Q: A phenylalanine, sharing a helix with an isoleucine and a valine, marks this site on an HPr domain-containing protein from Lachnospiraceae. The binder is a nanobody.

The target is: MNKLKIRLSTPEMVADFINVCSSLKYKDFDINVYDGRSIIDAKSIVGVFAIAQGKKIETKIVTDDKCVISSFIEDMRKFEV

The starting nanobody is: EVQLVESGGGLVQPGGSLTLSCAASGFTFSNYAMAWYRQAPGKKRELVAGISNDGNTLYMDSVKGRFTISRDNAKNSVYLQMNSLRAEDTAVYYCAAEDSSRGNVRPDELYWGQGTLVTVSS

Predicted starting complex, target first:
Amino acid sequence: MNKLKIRLSTPEMVADFINVCSSLKYKDFDINVYDGRSIIDAKSIVGVFAIAQGKKIETKIVTDDKCVISSFIEDMRKFEV
Amino acid sequence: EVQLVESGGGLVQPGGSLTLSCAASGFTFSNYAMAWYRQAPGKKRELVAGISNDGNTLYMDSVKGRFTISRDNAKNSVYLQMNSLRAEDTAVYYCAAEDSSRGNVRPDELYWGQGTLVTVSS
Repeated sequence: MNKLKIRLSTPEMVADFINVCSSLKYKDFDINVYDGRSIIDAKSIVGVFAIAQGKKIETKIVTDDKCVISSFIEDMRKFEV
Repeated sequence: EVQLVESGGGLVQPGGSLTLSCAASGFTFSNYAMAWYRQAPGKKRELVAGISNDGNTLYMDSVKGRFTISRDNAKNSVYLQMNSLRAEDTAVYYCAAEDSSRGNVRPDELYWGQGTLVTVSS
């Protein structure tokens, strides 16, 4: 899948994004956040502090499962720019 | 062996206060980011507040201004001060830890405590 462009404008949106990515639905899948040259684990507490609020960033779920990809795209819709 | 032990949960009236504690062992505490998560009945576990190894904090918007996360590296402990408690804050609260020193190591697994129950009811 292509990387999705998102913006997390508030601390609540950052927490919501991390909570979605850490949900049981995505338990077995890696989700990456791309902030320039940095790759951040979307399920990581450390990663939470690296995400710049209000900056356009990119995210991608790492899988070939089209059902999981479609689910992730739908869940990310509220964060998309 | 990594251990995280939460304490301080209990029954409290709406508007009341509680302090949760999490005692950590088995790792170099000052190198870890710490967080509190909660899980209400029938809901997913959700991030409530986090604190980096450098002391930077982040809060879920629904608790901001009411909850304060802090850490004491000398005591290997993280705390959640919960003020102005509401019925919707009722949940099992979990302490979580992640090694900040590993950078790009994938995948990093969170370490979890056993949880402490907070009930906000009249």

How should I read the comparisons?

A: Every structure and binding outcome here comes from computation rather than experiment. Each design is compared with the template, the best design so far. Numbering is sequential along each chain and follows no antibody scheme.

Q: The binder's Leu58, in CDR2, rests against target Val14, Val48 and Phe49. What does Leu58Phe do?

A: It is expected to hurt. No reliable pose emerges, so the new contacts are unknown, but a rigid ring may fit this spot less well than leucine.

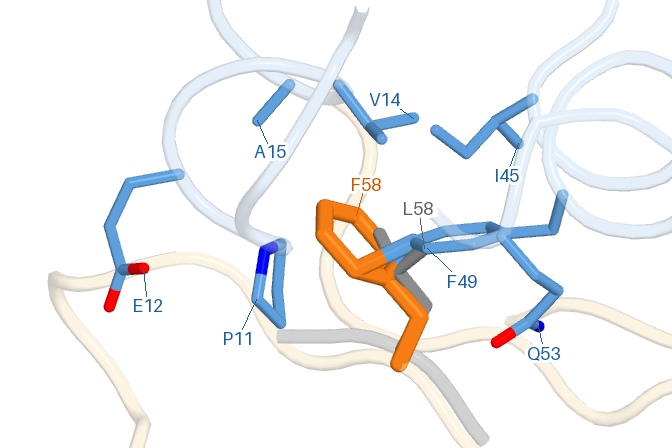
Leu58Phe near target Val14, Ala15 and Phe49, with the old side chain gray, the new one orange and target residues blue. The close-ups each come from a single predicted structure, whose polar contacts are dashed; the description keeps to bonds found in a majority of the models.

Q: Ser100, in CDR3, grazes target Val46. How about Ser100Leu?

A: Predicted binding is reduced, and the binder's placement is uncertain. A nearby valine apparently does not guarantee room for leucine.

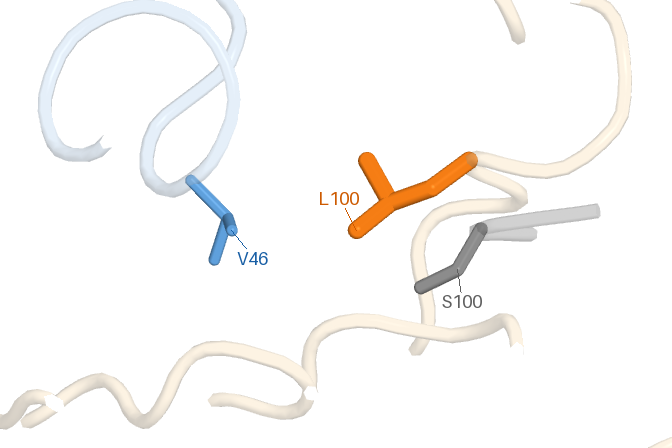
Ser100Leu beside target Val46.

Q: And Thr57Ile, where the CDR2 threonine just brushes target Phe49?

A: This design underperforms in silico. It has no dependable pose, and so faint an original contact does not explain the loss.

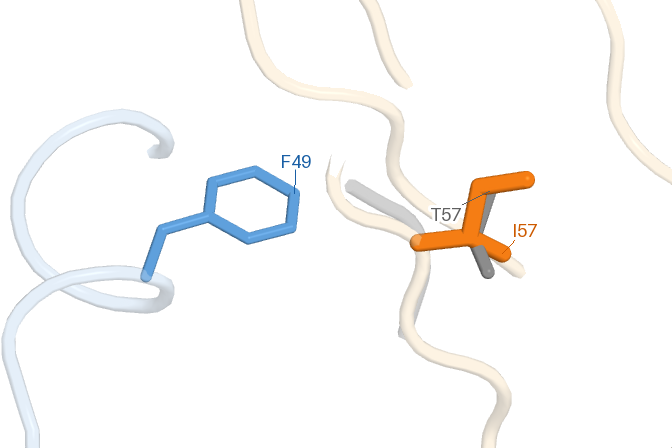
Thr57Ile laid onto the template's pose, near target Phe49.

Q: Binder Ser52 lies against target Phe49, and binder Tyr59 skims target Pro11 and Glu12. In CDR3, Glu98 hydrogen-bonds to target Ser44 and the backbone of Ile45 and Val46. What about Ser52Arg, Tyr59Lys and Glu98Asp together?

A: The combination is predicted to bind more weakly, with no clear pose. The shorter aspartate might miss those hydrogen bonds, though any of the three could be responsible.

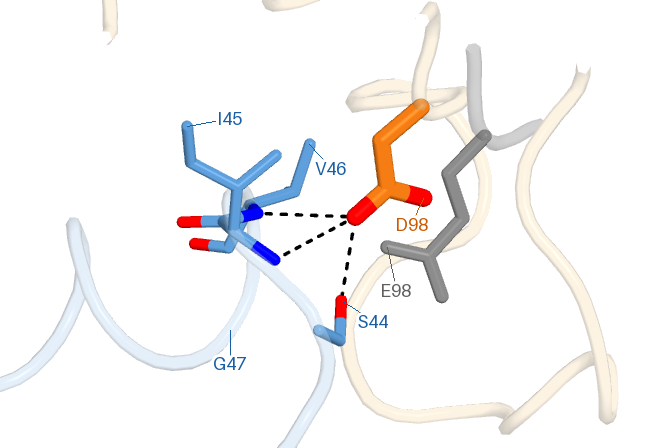
Glu98Asp beside target Ser44, Ile45 and Val46.

Q: Gly50, in CDR2, hardly reaches target Phe49. What comes of Gly50Phe?

A: Predicted binding is about the same, so the template stays. The ring meets target Ile45, Val46 and Phe49, and the pose shifts. Binder Leu47 gains target Ile45, and binder Arg106 forms a salt bridge with target Asp41. However, binder Ala33, Ala35 and Ser52 lose their packing, so gains and losses may cancel.

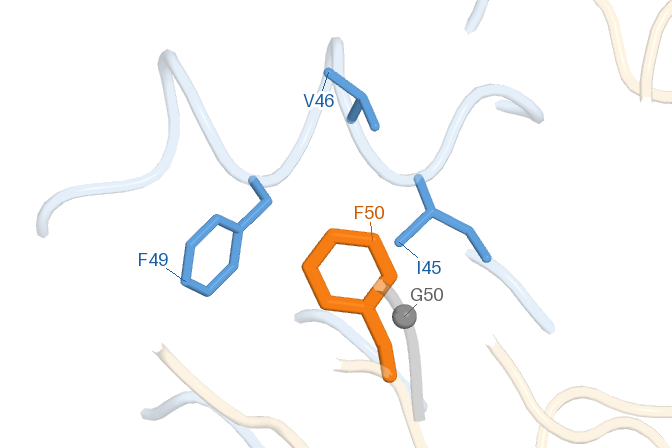
Gly50Phe with target Ile45, Val46 and Phe49.

Q: Consider Gly50Ser, Ser52Gly and Ser100Lys. The first two positions border target Phe49, and the third borders Val46.

A: Together they are expected to hurt. The complex is poorly defined, and no single replacement can be blamed.

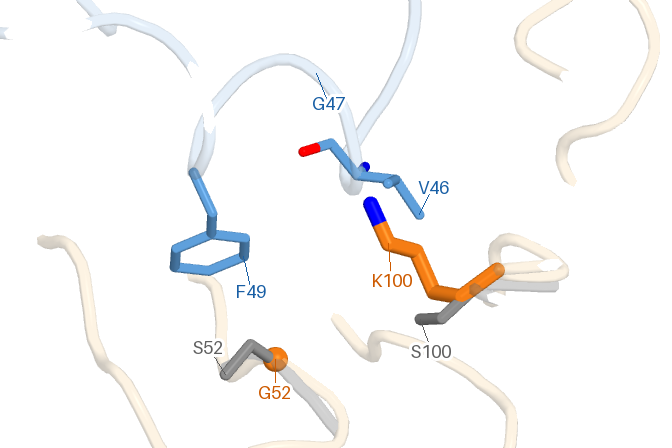
Ser100Lys and Ser52Gly laid onto the template's pose, near target Val46, Gly47 and Phe49.

Q: What if Ser52Met alone replaces the serine lying against target Phe49?

A: That design is predicted to bind more tightly and becomes the template. Methionine reaches both target Ile45 and Phe49, and its flexible, nonpolar chain probably covers them better. The pose shifts, bringing binder Leu47 onto target Ile45 while binder Ala33 and Ala35 ease away.

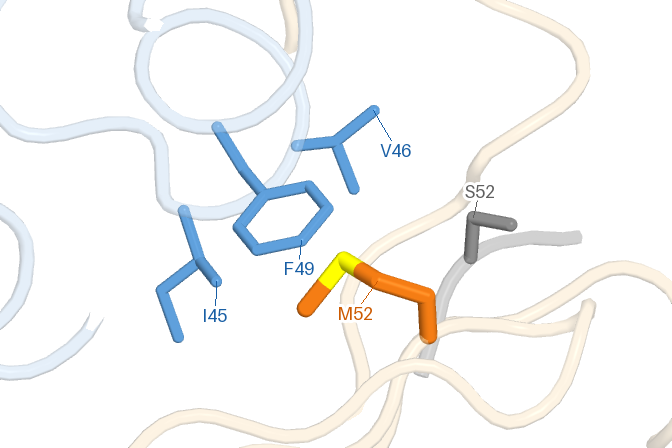
Ser52Met with target Ile45, Val46 and Phe49.

Q: Binder Asn56 leans on target Phe49, while binder Ser100 and Val105 graze target Val46 and Ser44, respectively. How do Asn56Asp, Ser100Leu and Val105Thr fare?

A: Predicted binding is sharply reduced, with no trustworthy pose. Charge beside the target's ring may be costly, and Ser100Leu is already unfavorable alone on the starting design.

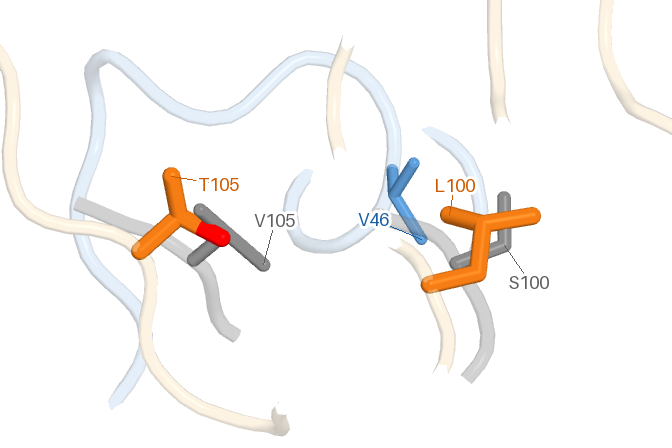
Val105Thr and Ser100Leu laid onto the template's pose, near target Val46.

Q: Suppose Asn56Asp and Ser100Leu come instead with Asp99Ser, at a CDR3 position lacking steady target contact?

A: This also underperforms the template in silico and leaves the pose unresolved. Suspicion falls on the two shared replacements, without separating them.

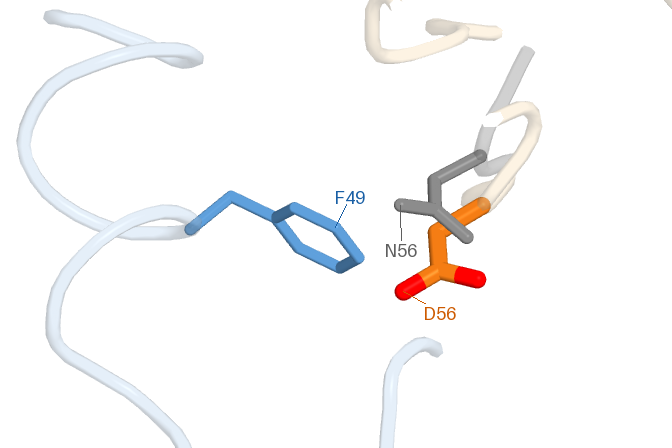
Asn56Asp beside target Phe49.

Q: What of Glu98Tyr, Ser100Met and Val105Tyr? The glutamate hydrogen-bonds along target Ser44 to Val46, a stretch the other two only brush.

A: They are expected to hurt badly. No convincing pose forms, plausibly because the carboxylate is lost, although three larger side chains could also crowd the loop.

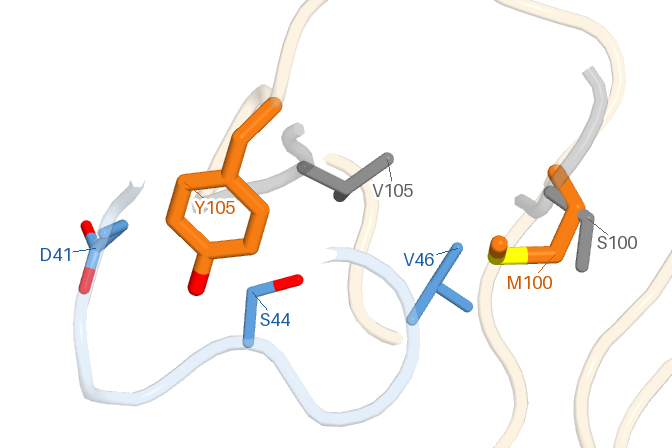
Val105Tyr and Ser100Met laid onto the template's pose, near target Asp41, Ser44 and Val46.

Q: And Asp99Ser by itself, given that this aspartate has no lasting target partner?

A: Predicted binding is essentially unchanged, and the replacement is not kept. Serine only skims target Val46, while binder Glu98 gains contact with target Ile45. This suggests that its companions, Asn56Asp and Ser100Leu, account for the earlier loss.

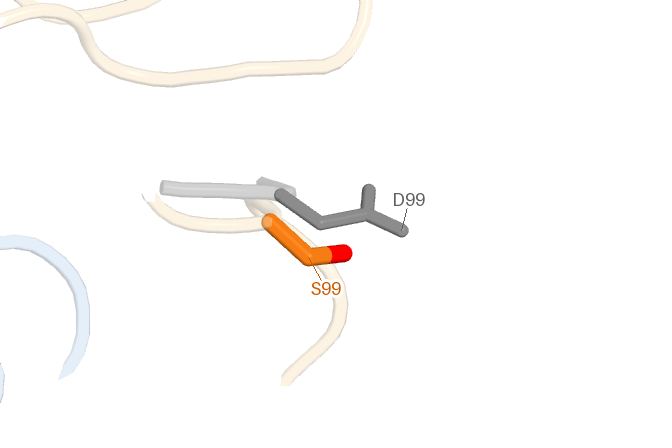
Asp99Ser, with no target residue close enough to draw.

Q: Gly103, in CDR3, lightly touches target Ser44, Val46 and Gly47. What does Gly103Asp do?

A: The design is predicted to bind more weakly. Aspartate finds no steady target partner, and the loop may need glycine's flexibility or small size.

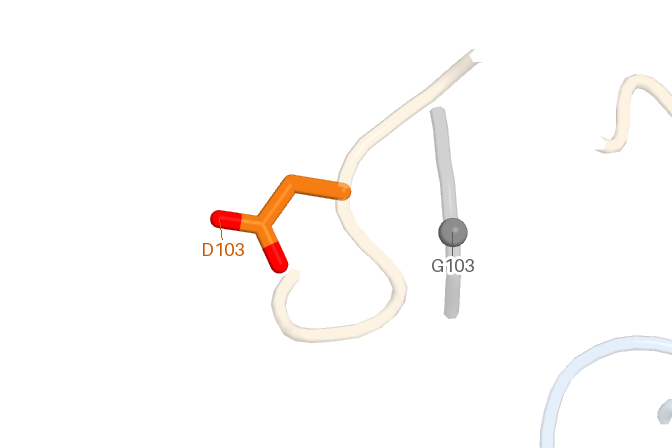
Gly103Asp, with the old binder laid onto the new pose and no target residue within drawing range.

Q: Ala35, in CDR1, sits at the edge of target Ile45. How about Ala35Val?

A: It underperforms heavily in silico, without a settled pose. Perhaps a branched side chain has too little room here.

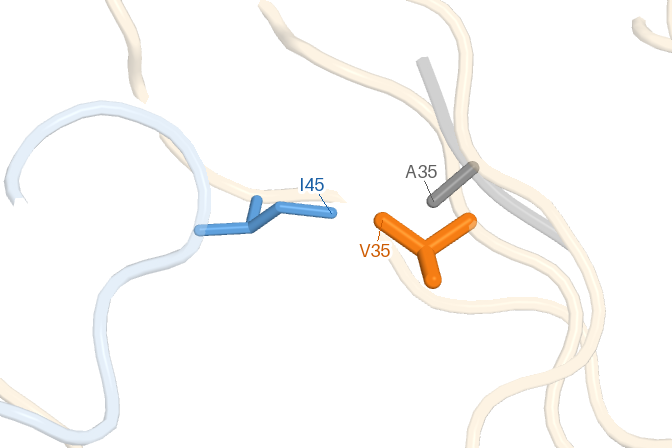
Ala35Val beside target Ile45.

Q: Take Asn56Tyr, Leu58Phe and Gly103Phe. The asparagine and leucine contact target Phe49, the leucine also meets target Pro11 and Ala15, and the glycine lies near target Val46.

A: Predicted binding is greatly reduced, and the arrangement is uncertain. Three added rings may overcrowd the interface, but their effects cannot be separated.

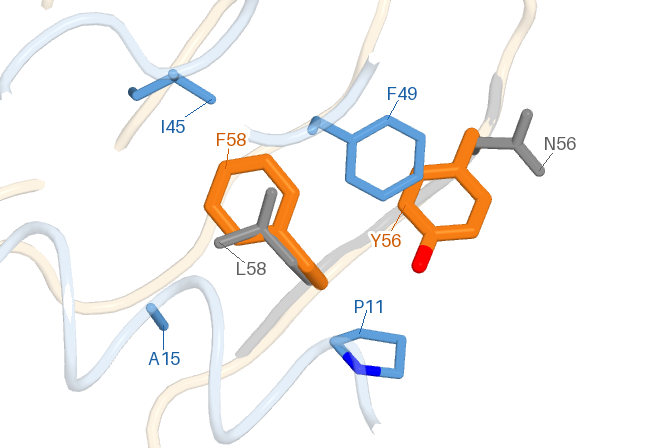
Leu58Phe and Asn56Tyr laid onto the template's pose, near target Pro11, Ala15 and Phe49.

Q: Binder Asp54 and Leu110 have no steady target contact in this template, and binder Thr57 brushes target Pro11 and Phe49. What about Asp54Ala, Thr57Ile and Leu110Trp?

A: This design is predicted to bind far more tightly, and all three enter the template. Trp110 settles against target Ile45, whereas binder Ala54 has no steady partner and binder Ile57 only grazes target Pro11. Binder Arg106 also gains a salt bridge to target Asp41. The broad tryptophan ring covering isoleucine is a plausible explanation, though this design does not isolate it.

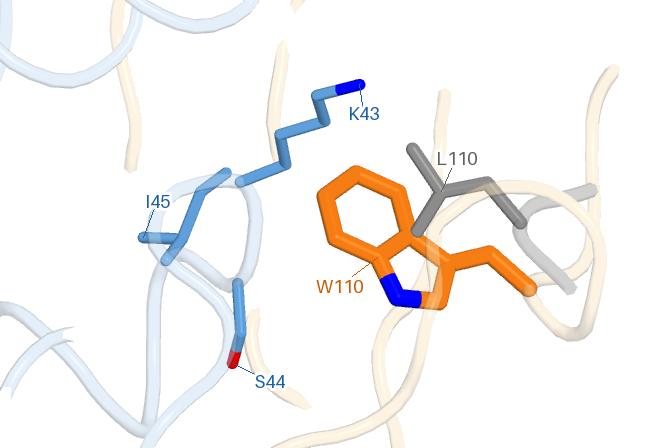
Leu110Trp with target Lys43, Ser44 and Ile45.

Q: Binder Met52 spans target Ile45 and Phe49. What happens with Met52Val?

A: It is expected to hurt greatly. Valine keeps Phe49 but loses Ile45, suggesting that this position needs reach as well as nonpolar character.

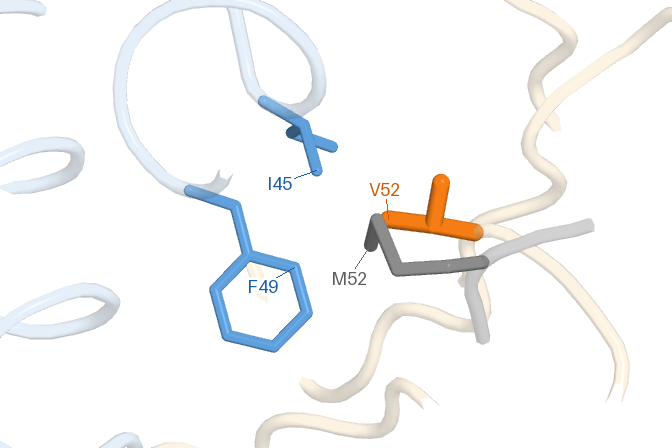
Met52Val with target Ile45 and Phe49.

Q: Arg106, in CDR3, forms salt bridges with target Asp30 and Asp41. And Arg106Met?

A: Predicted binding is much reduced, with no reliable pose. Methionine is long but uncharged, so losing the pairing with both aspartates is the likely cause.

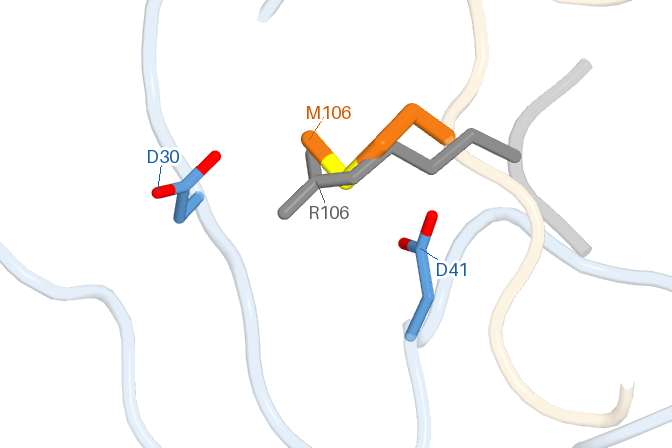
Arg106Met near target Asp30 and Asp41.

Q: Binder Trp110 rests on target Ile45. How does Trp110Glu fare?

A: It underperforms by a wide margin in silico. Glutamate makes no steady target contact. In CDR3, Asn104, Arg106 and Pro107 also lose interactions with target Asp41, Asp30 and Lys43, respectively. Tryptophan may therefore both cover the isoleucine and brace the loop.

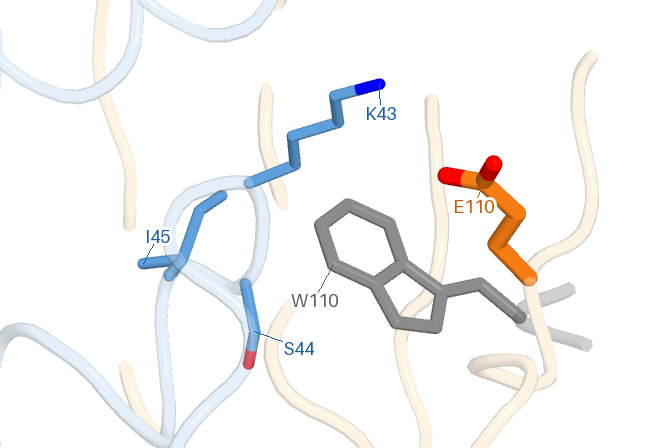
Trp110Glu with target Lys43, Ser44 and Ile45.

Q: What about Met52Ser, Pro107Ser and Trp110Asp? The methionine meets target Ile45 and Phe49, the proline Lys43, and the tryptophan Ile45.

A: The design is predicted to bind far more weakly. Ser52 retains only target Phe49, Ser107 skims target Asp41, and Asp110 has no steady partner. Uncovering Ile45 at two positions fits the single replacements there, though losing proline may contribute.

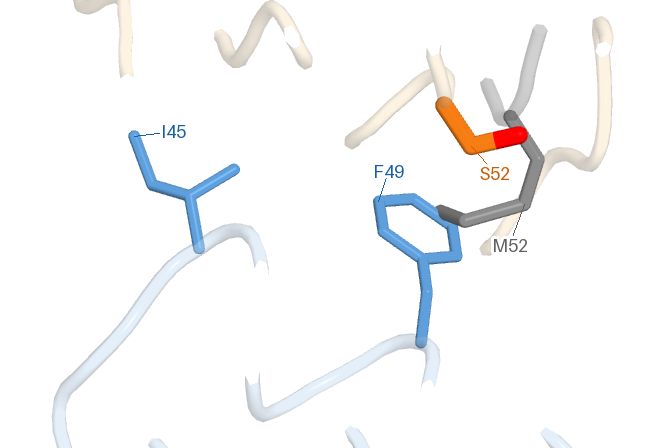
Met52Ser with target Ile45 and Phe49.

Q: Which design is best overall?

A: The one carrying Ser52Met, Asp54Ala, Thr57Ile and Leu110Trp, which far outperforms the start in silico and has a confidently modelled interface.

Its sequence is: EVQLVESGGGLVQPGGSLTLSCAASGFTFSNYAMAWYRQAPGKKRELVAGIMNAGNILYMDSVKGRFTISRDNAKNSVYLQMNSLRAEDTAVYYCAAEDSSRGNVRPDEWYWGQGTLVTVSS

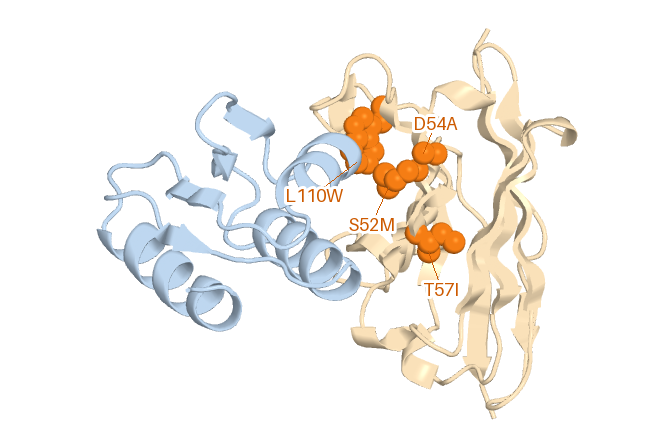
The whole final complex, with the target pale blue, the binder pale orange and side chains that differ from the start as orange spheres.

Q: So what does this target want from a binder?

A: The predictions favor nonpolar cover for target Ile45 and Phe49. On the binder, that means a long, flexible methionine at 52 and a broad tryptophan at 110, alongside Tyr37, Leu47, Asn56 and Leu58.

Around that patch, they favor matched polar groups. A positive side chain at binder 106 pairs with target Asp30 and Asp41. Binder Glu98 hydrogen-bonds to target Ser44 and the adjoining backbone, and binder Lys64 pairs with target Glu12, though neither is tested alone.

They disfavor shortening binder residue 52, removing the charge at 106, or placing an acid at 103 or 110. Extra nonpolar bulk is not useful everywhere, either: valine at 35, phenylalanine at 58 and leucine at 100 are each expected to hurt.